Side-chain swaps in a minibinder against ferredoxin

The target was a ferredoxin from Alphaproteobacteria.

Target sequence: MSHIVVIDENGDEHELDAPEGWRVMEIIRDHGLRMKGLCDGAMACATCCVELDPHWADKVPGRTDDEEAMLDTIADVGPNSRLSCQLLFSDDLAGLRVTLRNDDAEDEISPAASRAA

Starting binder sequence: SSEFERRMRELLRRMRRLLSDPRFFDSEEAQRRFLELNHEVGRLFVEYVKRARRAGRPISEEARRIQRELHRIMEEYHERKRRVEEERRRQ

Predicted structure:
Amino acid sequence: MSHIVVIDENGDEHELDAPEGWRVMEIIRDHGLRMKGLCDGAMACATCCVELDPHWADKVPGRTDDEEAMLDTIADVGPNSRLSCQLLFSDDLAGLRVTLRNDDAEDEISPAASRAA
Amino acid sequence: SSEFERRMRELLRRMRRLLSDPRFFDSEEAQRRFLELNHEVGRLFVEYVKRARRAGRPISEEARRIQRELHRIMEEYHERKRRVEEERRRQ
């Protein structure tokens, strides 16, 4: 049984059963953890954003231009921020480790982020 | 407002019409159409953002209103879907 590891908004670790081919956003939501994912993977928001453990950064497919553009619309984006709706789980990613963002105040596009050149 | 914003507003109105039908969750076709509209809004929104970035322009207030409206529509959809699924499991 393949799994991912999710650190929730309180810092608690969860080992989640991860079906092949599921989006990471869906795995997290299916287990009842705090995952907004308001646009349901349509790329019209960034509320599915998670922080990828740096160990995994070079083991998952990189951001597309579309993902990069959407990540650019929120505050506090780091090099390992990813839209979890764009991460497809496969057995090659067993043990994938992500941290949920604690961003109750980050439901909207940040004006500062949208003005970044 | 840009053409992207006008088209997205039209799609949001269609999404609200579908969701407002009390039989929405009894129709797989209506639900499929709703999700197709959601994805079309997403495609337009991403293209708008990419164009704004290339032009060095901020995301417009109208585009932010469109995103908030989509969030409200999708939040309502997910809440009602969850309740329908729970009700069906109890039966």

All structures and binding outcomes here were computed predictions, not measurements.

Carrying H39L/R51A/P58L, the binder was predicted to attach about as firmly as the starting design, which remained the baseline, the best design so far. In helix 2, leucine rested on target A42 as H39 had, and position 51 had no lasting target contact either way. Loop residue L58 reached target A112, without evident benefit.

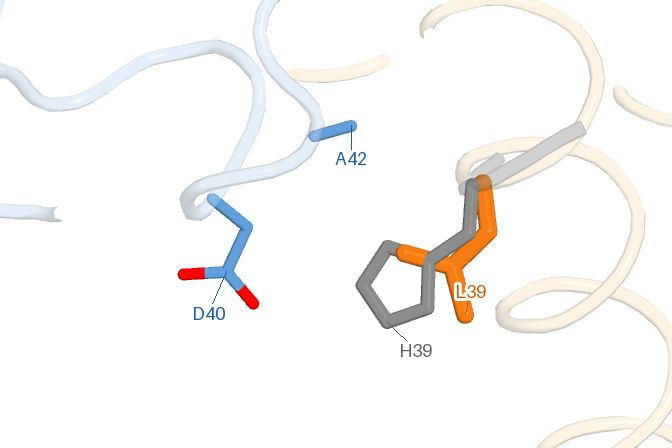
H39L beside target D40 and A42, with the old side chain gray, the new one orange and target residues blue. In every panel, a dashed line is a polar contact in that particular model; the description keeps to bonds found in a majority of the models.

N38Y/G42E/F45L greatly weakened predicted binding and left no reliable placement on the target. In the baseline's helix 2, N38 hydrogen-bonded to the backbone of target C39, G42 grazed target A42, M43 and A44, and F45 lay against target A44 and M70. Crowding at the glycine was plausible, but the swaps could not be separated.

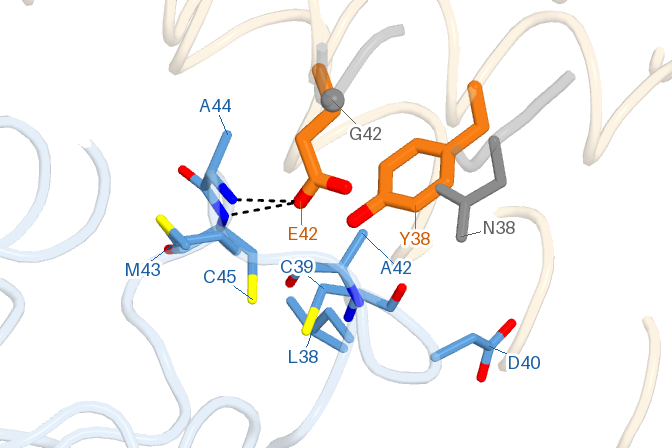
G42E and N38Y near target C39, D40, A42, M43 and A44.

Modelled binding by the N38D/G42V/V46W variant trailed far behind the baseline's. No dependable complex emerged. Binder V46 had sat against target M43, D66 and M70, where tryptophan may have been too large. Valine also added bulk at position 42, and aspartate lacked the amide of binder N38.

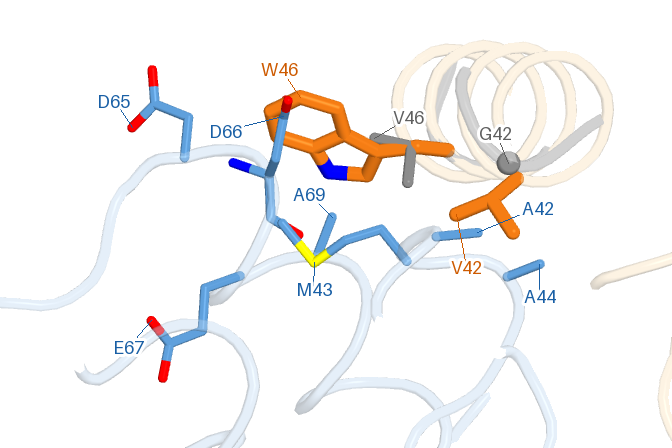
V46W and G42V laid onto the baseline pose, near target A42, M43, A44, D66 and A69.

With G42I alone, the binder was expected to attach far less firmly, and its position became uncertain. Replacing this glycine was therefore enough for a large loss. Having no side chain probably let helix 2 lie close to the target loop at A42, M43 and A44, an approach that a branched isoleucine would obstruct.

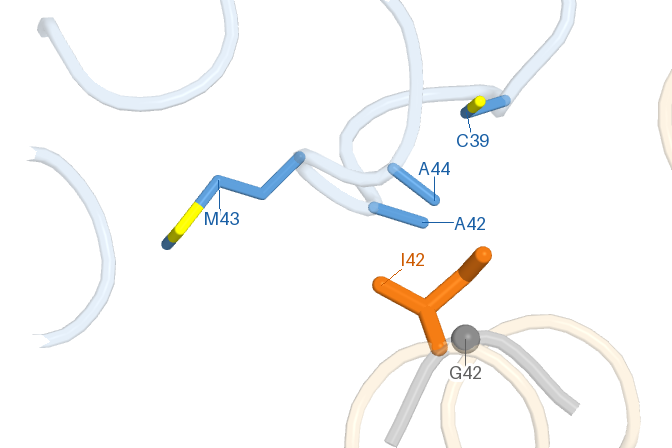
G42I with target C39, A42, M43 and A44.

K50L/R57H weakened predicted binding, and the variant could not be placed with confidence. K50 in helix 2 had formed a salt bridge with target D66 and leaned on target A69, while loop residue R57 had no stable partner. Leucine cannot pair with a carboxylate, making the lost lysine the likelier cause.

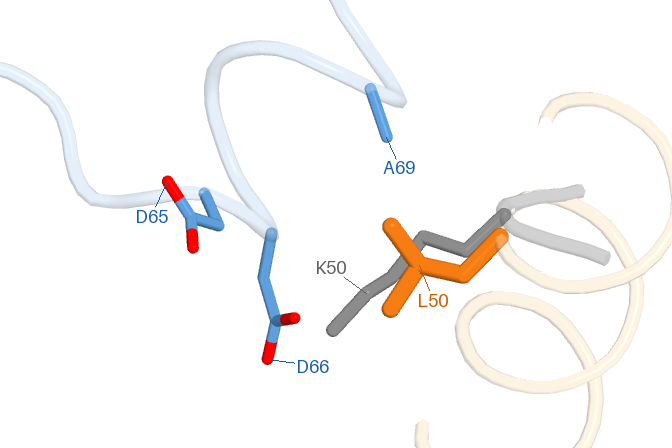
K50L beside target D65, D66 and A69.

Computed binding by the N38L/L44V variant surpassed that of the baseline, and both swaps were kept. Binder position 38 traded its hydrogen bond to the target C39 backbone for packing against target C39 and A42, suggesting that this patch suited a nonpolar side chain. In helix 3, H78 gained a hydrogen bond to the backbone of target L38. Binder position 44 stayed off the interface, though an indirect contribution could not be excluded.

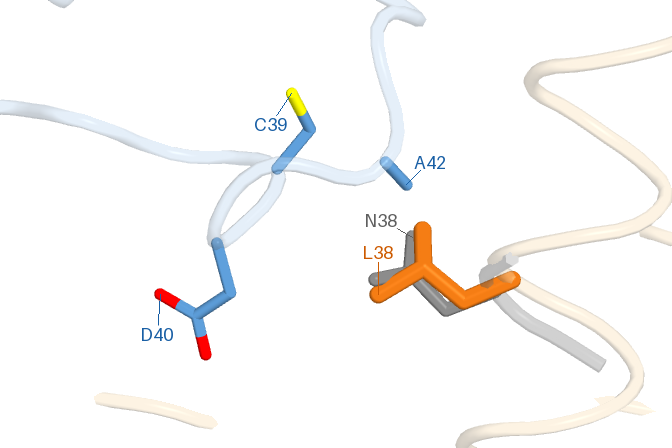
N38L beside target C39, D40 and A42.

Carrying L38I/R64I, the binder was predicted to hold on about as firmly as the new baseline, so neither swap was kept. I38 only brushed target C39 and A42, where leucine had packed. Position 64 in helix 3 went from skimming target T73 to resting on target I109, which binder F45 and I59 also reached. These gains may have offset the looser fit at position 38.

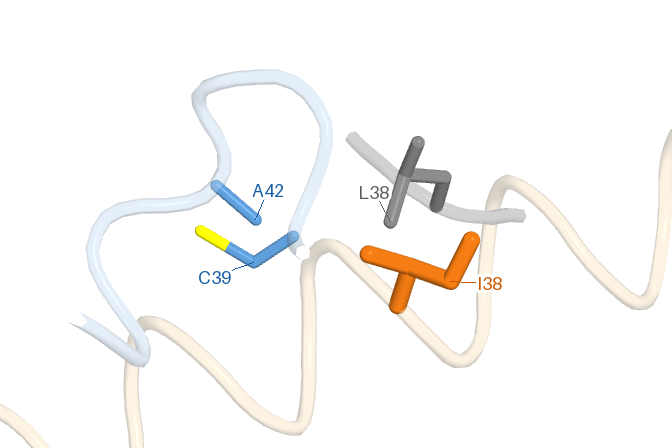
L38I with target C39 and A42.

L38F/F45L/R53F sharply weakened modelled binding and gave no trustworthy bound arrangement. The swaps enlarged the side chain facing target C39 and A42, shrank the one on target M70, and removed the charge that had paired with target D72. Any of these helix 2 changes could have contributed.

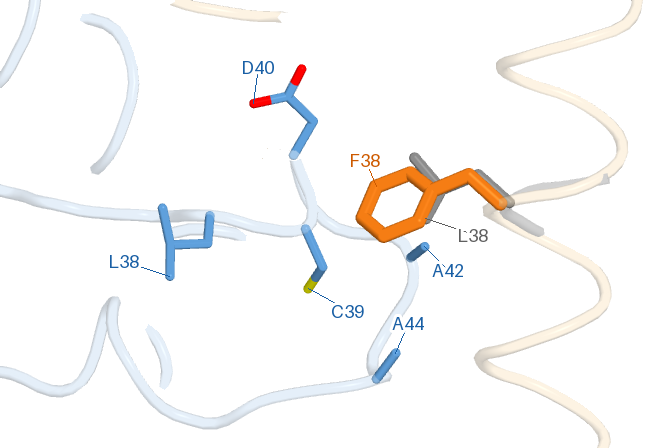
L38F laid onto the baseline pose, near target C39, D40, A42 and A44.

Predicted binding by the H39R/G42N/V49Y variant fell far short of the baseline's, with no credible placement. Binder H39 had touched target A42, and V49 had fitted against target A69 and T73. Their larger replacements may have hurt, but filling the space at G42 again offered the simplest explanation.

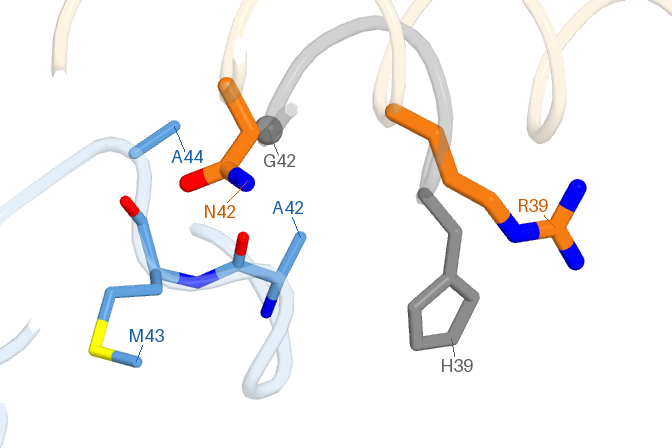
G42N and H39R beside target A42, M43 and A44.

With H39Y alone, the binder was expected to attach with about equal firmness, and the baseline stood. Tyrosine kept the histidine's contact with target A42, extended onto target G41, and hydrogen-bonded to target R23 and the backbone of target D40. Such bonds may only have repaid the cost of taking polar groups out of water.

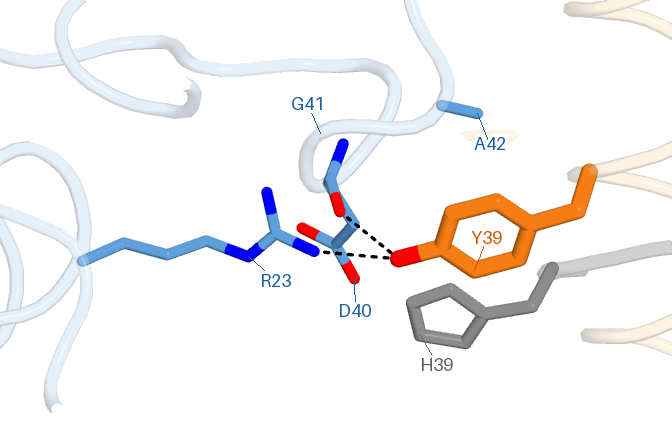
H39Y with target R23, D40, G41 and A42.

H39Y/P58R had essentially no effect on predicted binding and was set aside. Y39 again lay on target G41 and A42 and bonded to the target D40 backbone, this time without the bond to target R23. In the binder's loop, neither proline nor arginine at position 58 held a target contact, although neighbouring I59 now met target T73.

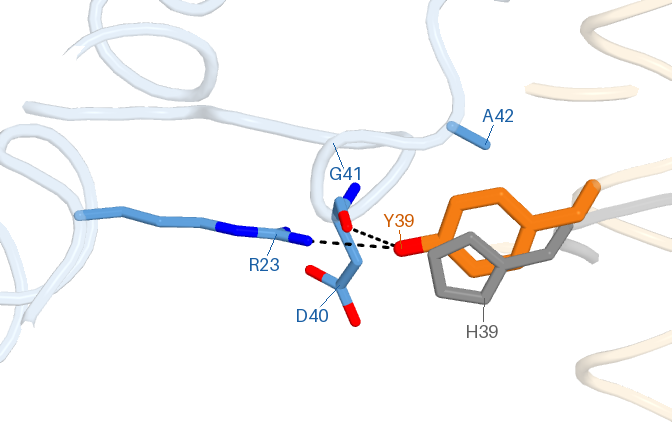
H39Y in this variant, near target R23, D40, G41 and A42.

Modelled binding by the H39Y/V49L/P58R variant exceeded the baseline's, and all three swaps were carried forward. Only V49L distinguished it from the previous variant, which tied the gain to leucine in this background. The longer side chain kept valine's contacts with target A69 and T73 and also reached M70, probably filling the space against that target helix more fully. Binder R53 added a salt bridge to target E68, while Y39 touched only target A42 and R58 remained unengaged.

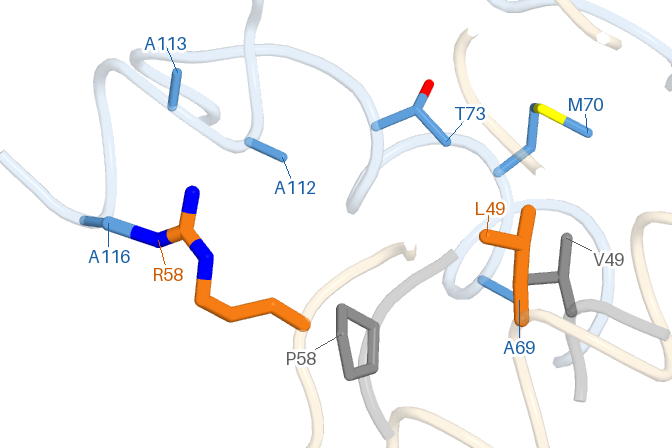
V49L and P58R with target A69, M70, T73, A112, A113 and A116.

Carrying L38K/R53G, the binder was predicted to attach less firmly. K38 gave up leucine's packing on target C39 but formed a salt bridge and a backbone hydrogen bond with target D40. Glycine erased the salt bridges from binder R53 to target E68 and D72 and may have loosened helix 2. Binder M74 also lost its packing on target L38, and H78 its hydrogen bond there. The new charge pair apparently could not cover these losses.

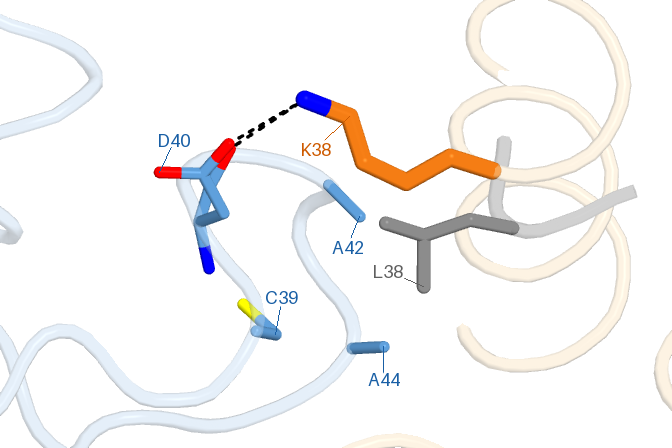
L38K beside target C39, D40, A42 and A44.

R65E improved predicted binding and joined the baseline. Neither arginine nor glutamate at this helix 3 position made a persistent target contact, and the only addition was binder I59 settling against target D72. The contacts did not really explain the gain. An altered charge balance within the arginine-rich binder was one possibility.

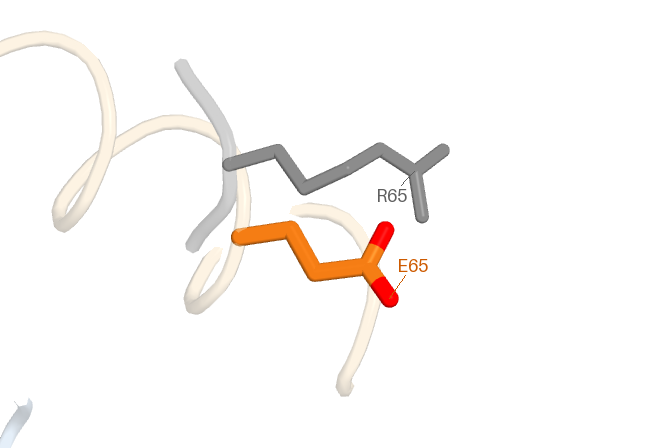
R65E, with no target residue near enough to be drawn.

Computed binding by the K50N/R72N variant lagged far behind the baseline's. Binder K50 had lain along target D65 and D66 and formed a salt bridge with D66, whereas the shorter, neutral asparagine offered D66 only a hydrogen bond. Binder R53 also lost its polar links to target E68. Position 72 in helix 3 stayed off the interface, which pointed to K50N as the likelier cause.

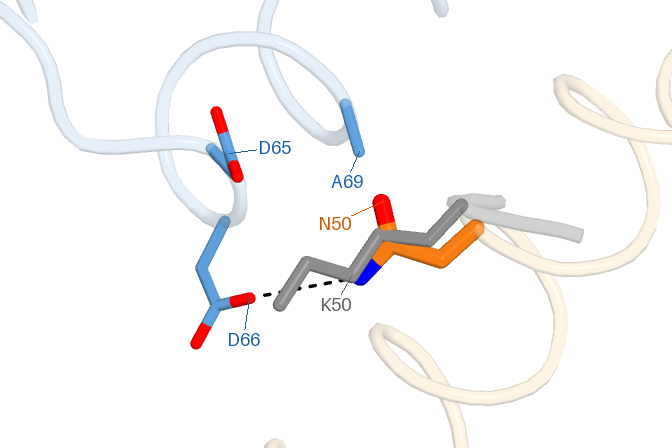
K50N with target D65, D66 and A69.

With R72K, the binder was expected to attach about as firmly as before, and the swap was not kept. Both side chains were positive, and neither engaged the target steadily. Binder R53 lost its salt bridge to target E68, suggesting that this particular pairing was dispensable.

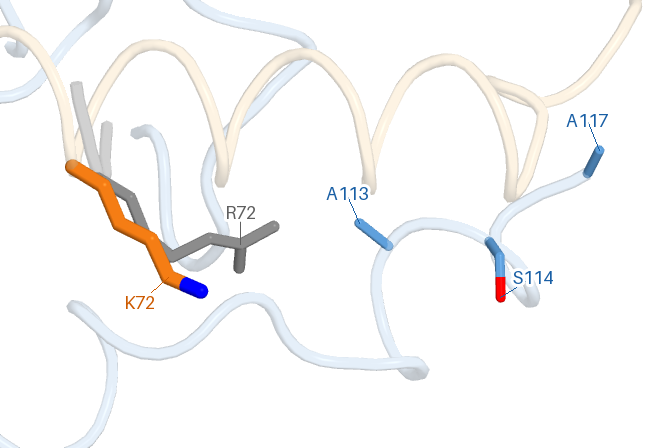
R72K with target A113, S114 and A117.

R68A/H78F, both in helix 3, weakened modelled binding. Position 68 had no regular target partner before or after. F78 spread over target R29, L38 and D40, but its ring could not reproduce the histidine's hydrogen bond to the target L38 backbone. Farther away, binder F45 and R64 lost contacts with target T73, as did I59 with target D72. The histidine may have helped align the binder, though its swap was not tested alone.

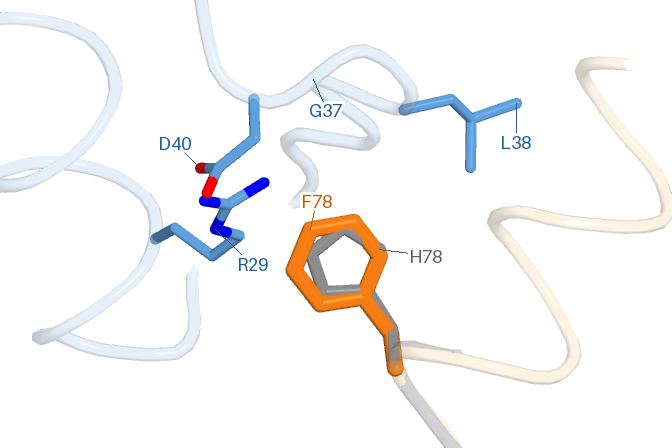
H78F with the baseline binder laid onto the new pose, near target R29, G37, L38 and D40.

Predicted binding by the L38E/F45Y/R68M variant was far below the baseline's. E38 still lay against target C39 and A42, but brought a negative charge near target D40, probably unfavorably. Y45 kept the phenylalanine's contact with target M70 and lost that with T73, perhaps because of its added hydroxyl. M68 merely grazed target I109. Binder R53 and R64 also lost their hydrogen bonds to the target backbone, and no single swap could be blamed.

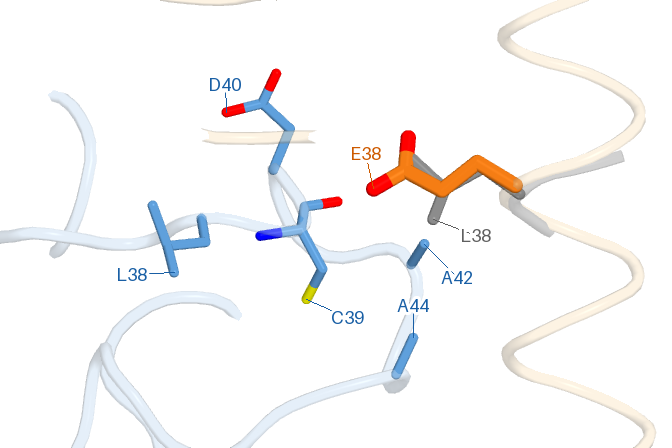
L38E beside target C39, D40, A42 and A44.

The best design overall carried N38L/H39Y/L44V/V49L/P58R/R65E. It was predicted to bind far better than the starting design, with a confidently modelled interface.

Final binder sequence: SSEFERRMRELLRRMRRLLSDPRFFDSEEAQRRFLELLYEVGRVFVEYLKRARRAGRRISEEAREIQRELHRIMEEYHERKRRVEEERRRQ

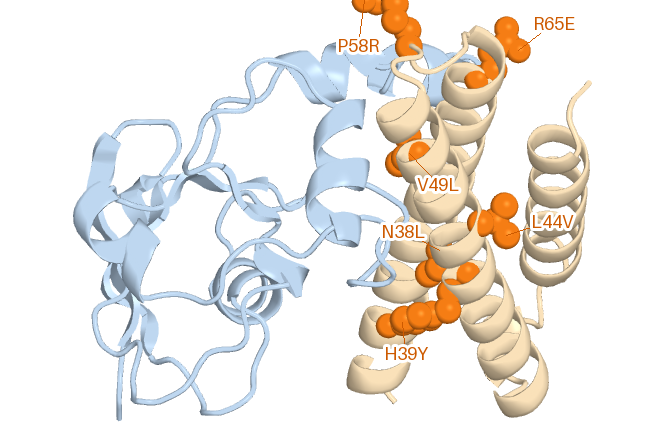
The whole final complex, with the target pale blue, the binder pale orange and side chains that differ from the start as orange spheres.

The predictions favored a binder whose helix 2 fitted closely against the target's C39 to A44 loop, with glycine at position 42 and a medium aliphatic side chain, leucine or isoleucine, at 38. Position 39 tolerated histidine, leucine or tyrosine. Against target A69, M70 and T73, they favored nonpolar packing from binder F45 and L49, with leucine preferred to valine at 49. The acidic residues of that target helix appeared to call for long, positive partners: binder K50 for target D66, on which binder V46 also rested, and binder R53 for target D72 and E68.

In the favored design, helix 3 covered target L38 with H71, M74, E75 and a hydrogen-bonding H78, held target T73 through R64 and Q67, and did better with glutamate than arginine at the non-contacting position 65. The clearest thing to avoid was bulk at binder position 42. Combined swaps also argued, less directly, against charged or aromatic residues at 38, replacing F45, removing the positive charge at 50 or 53, and phenylalanine at 78.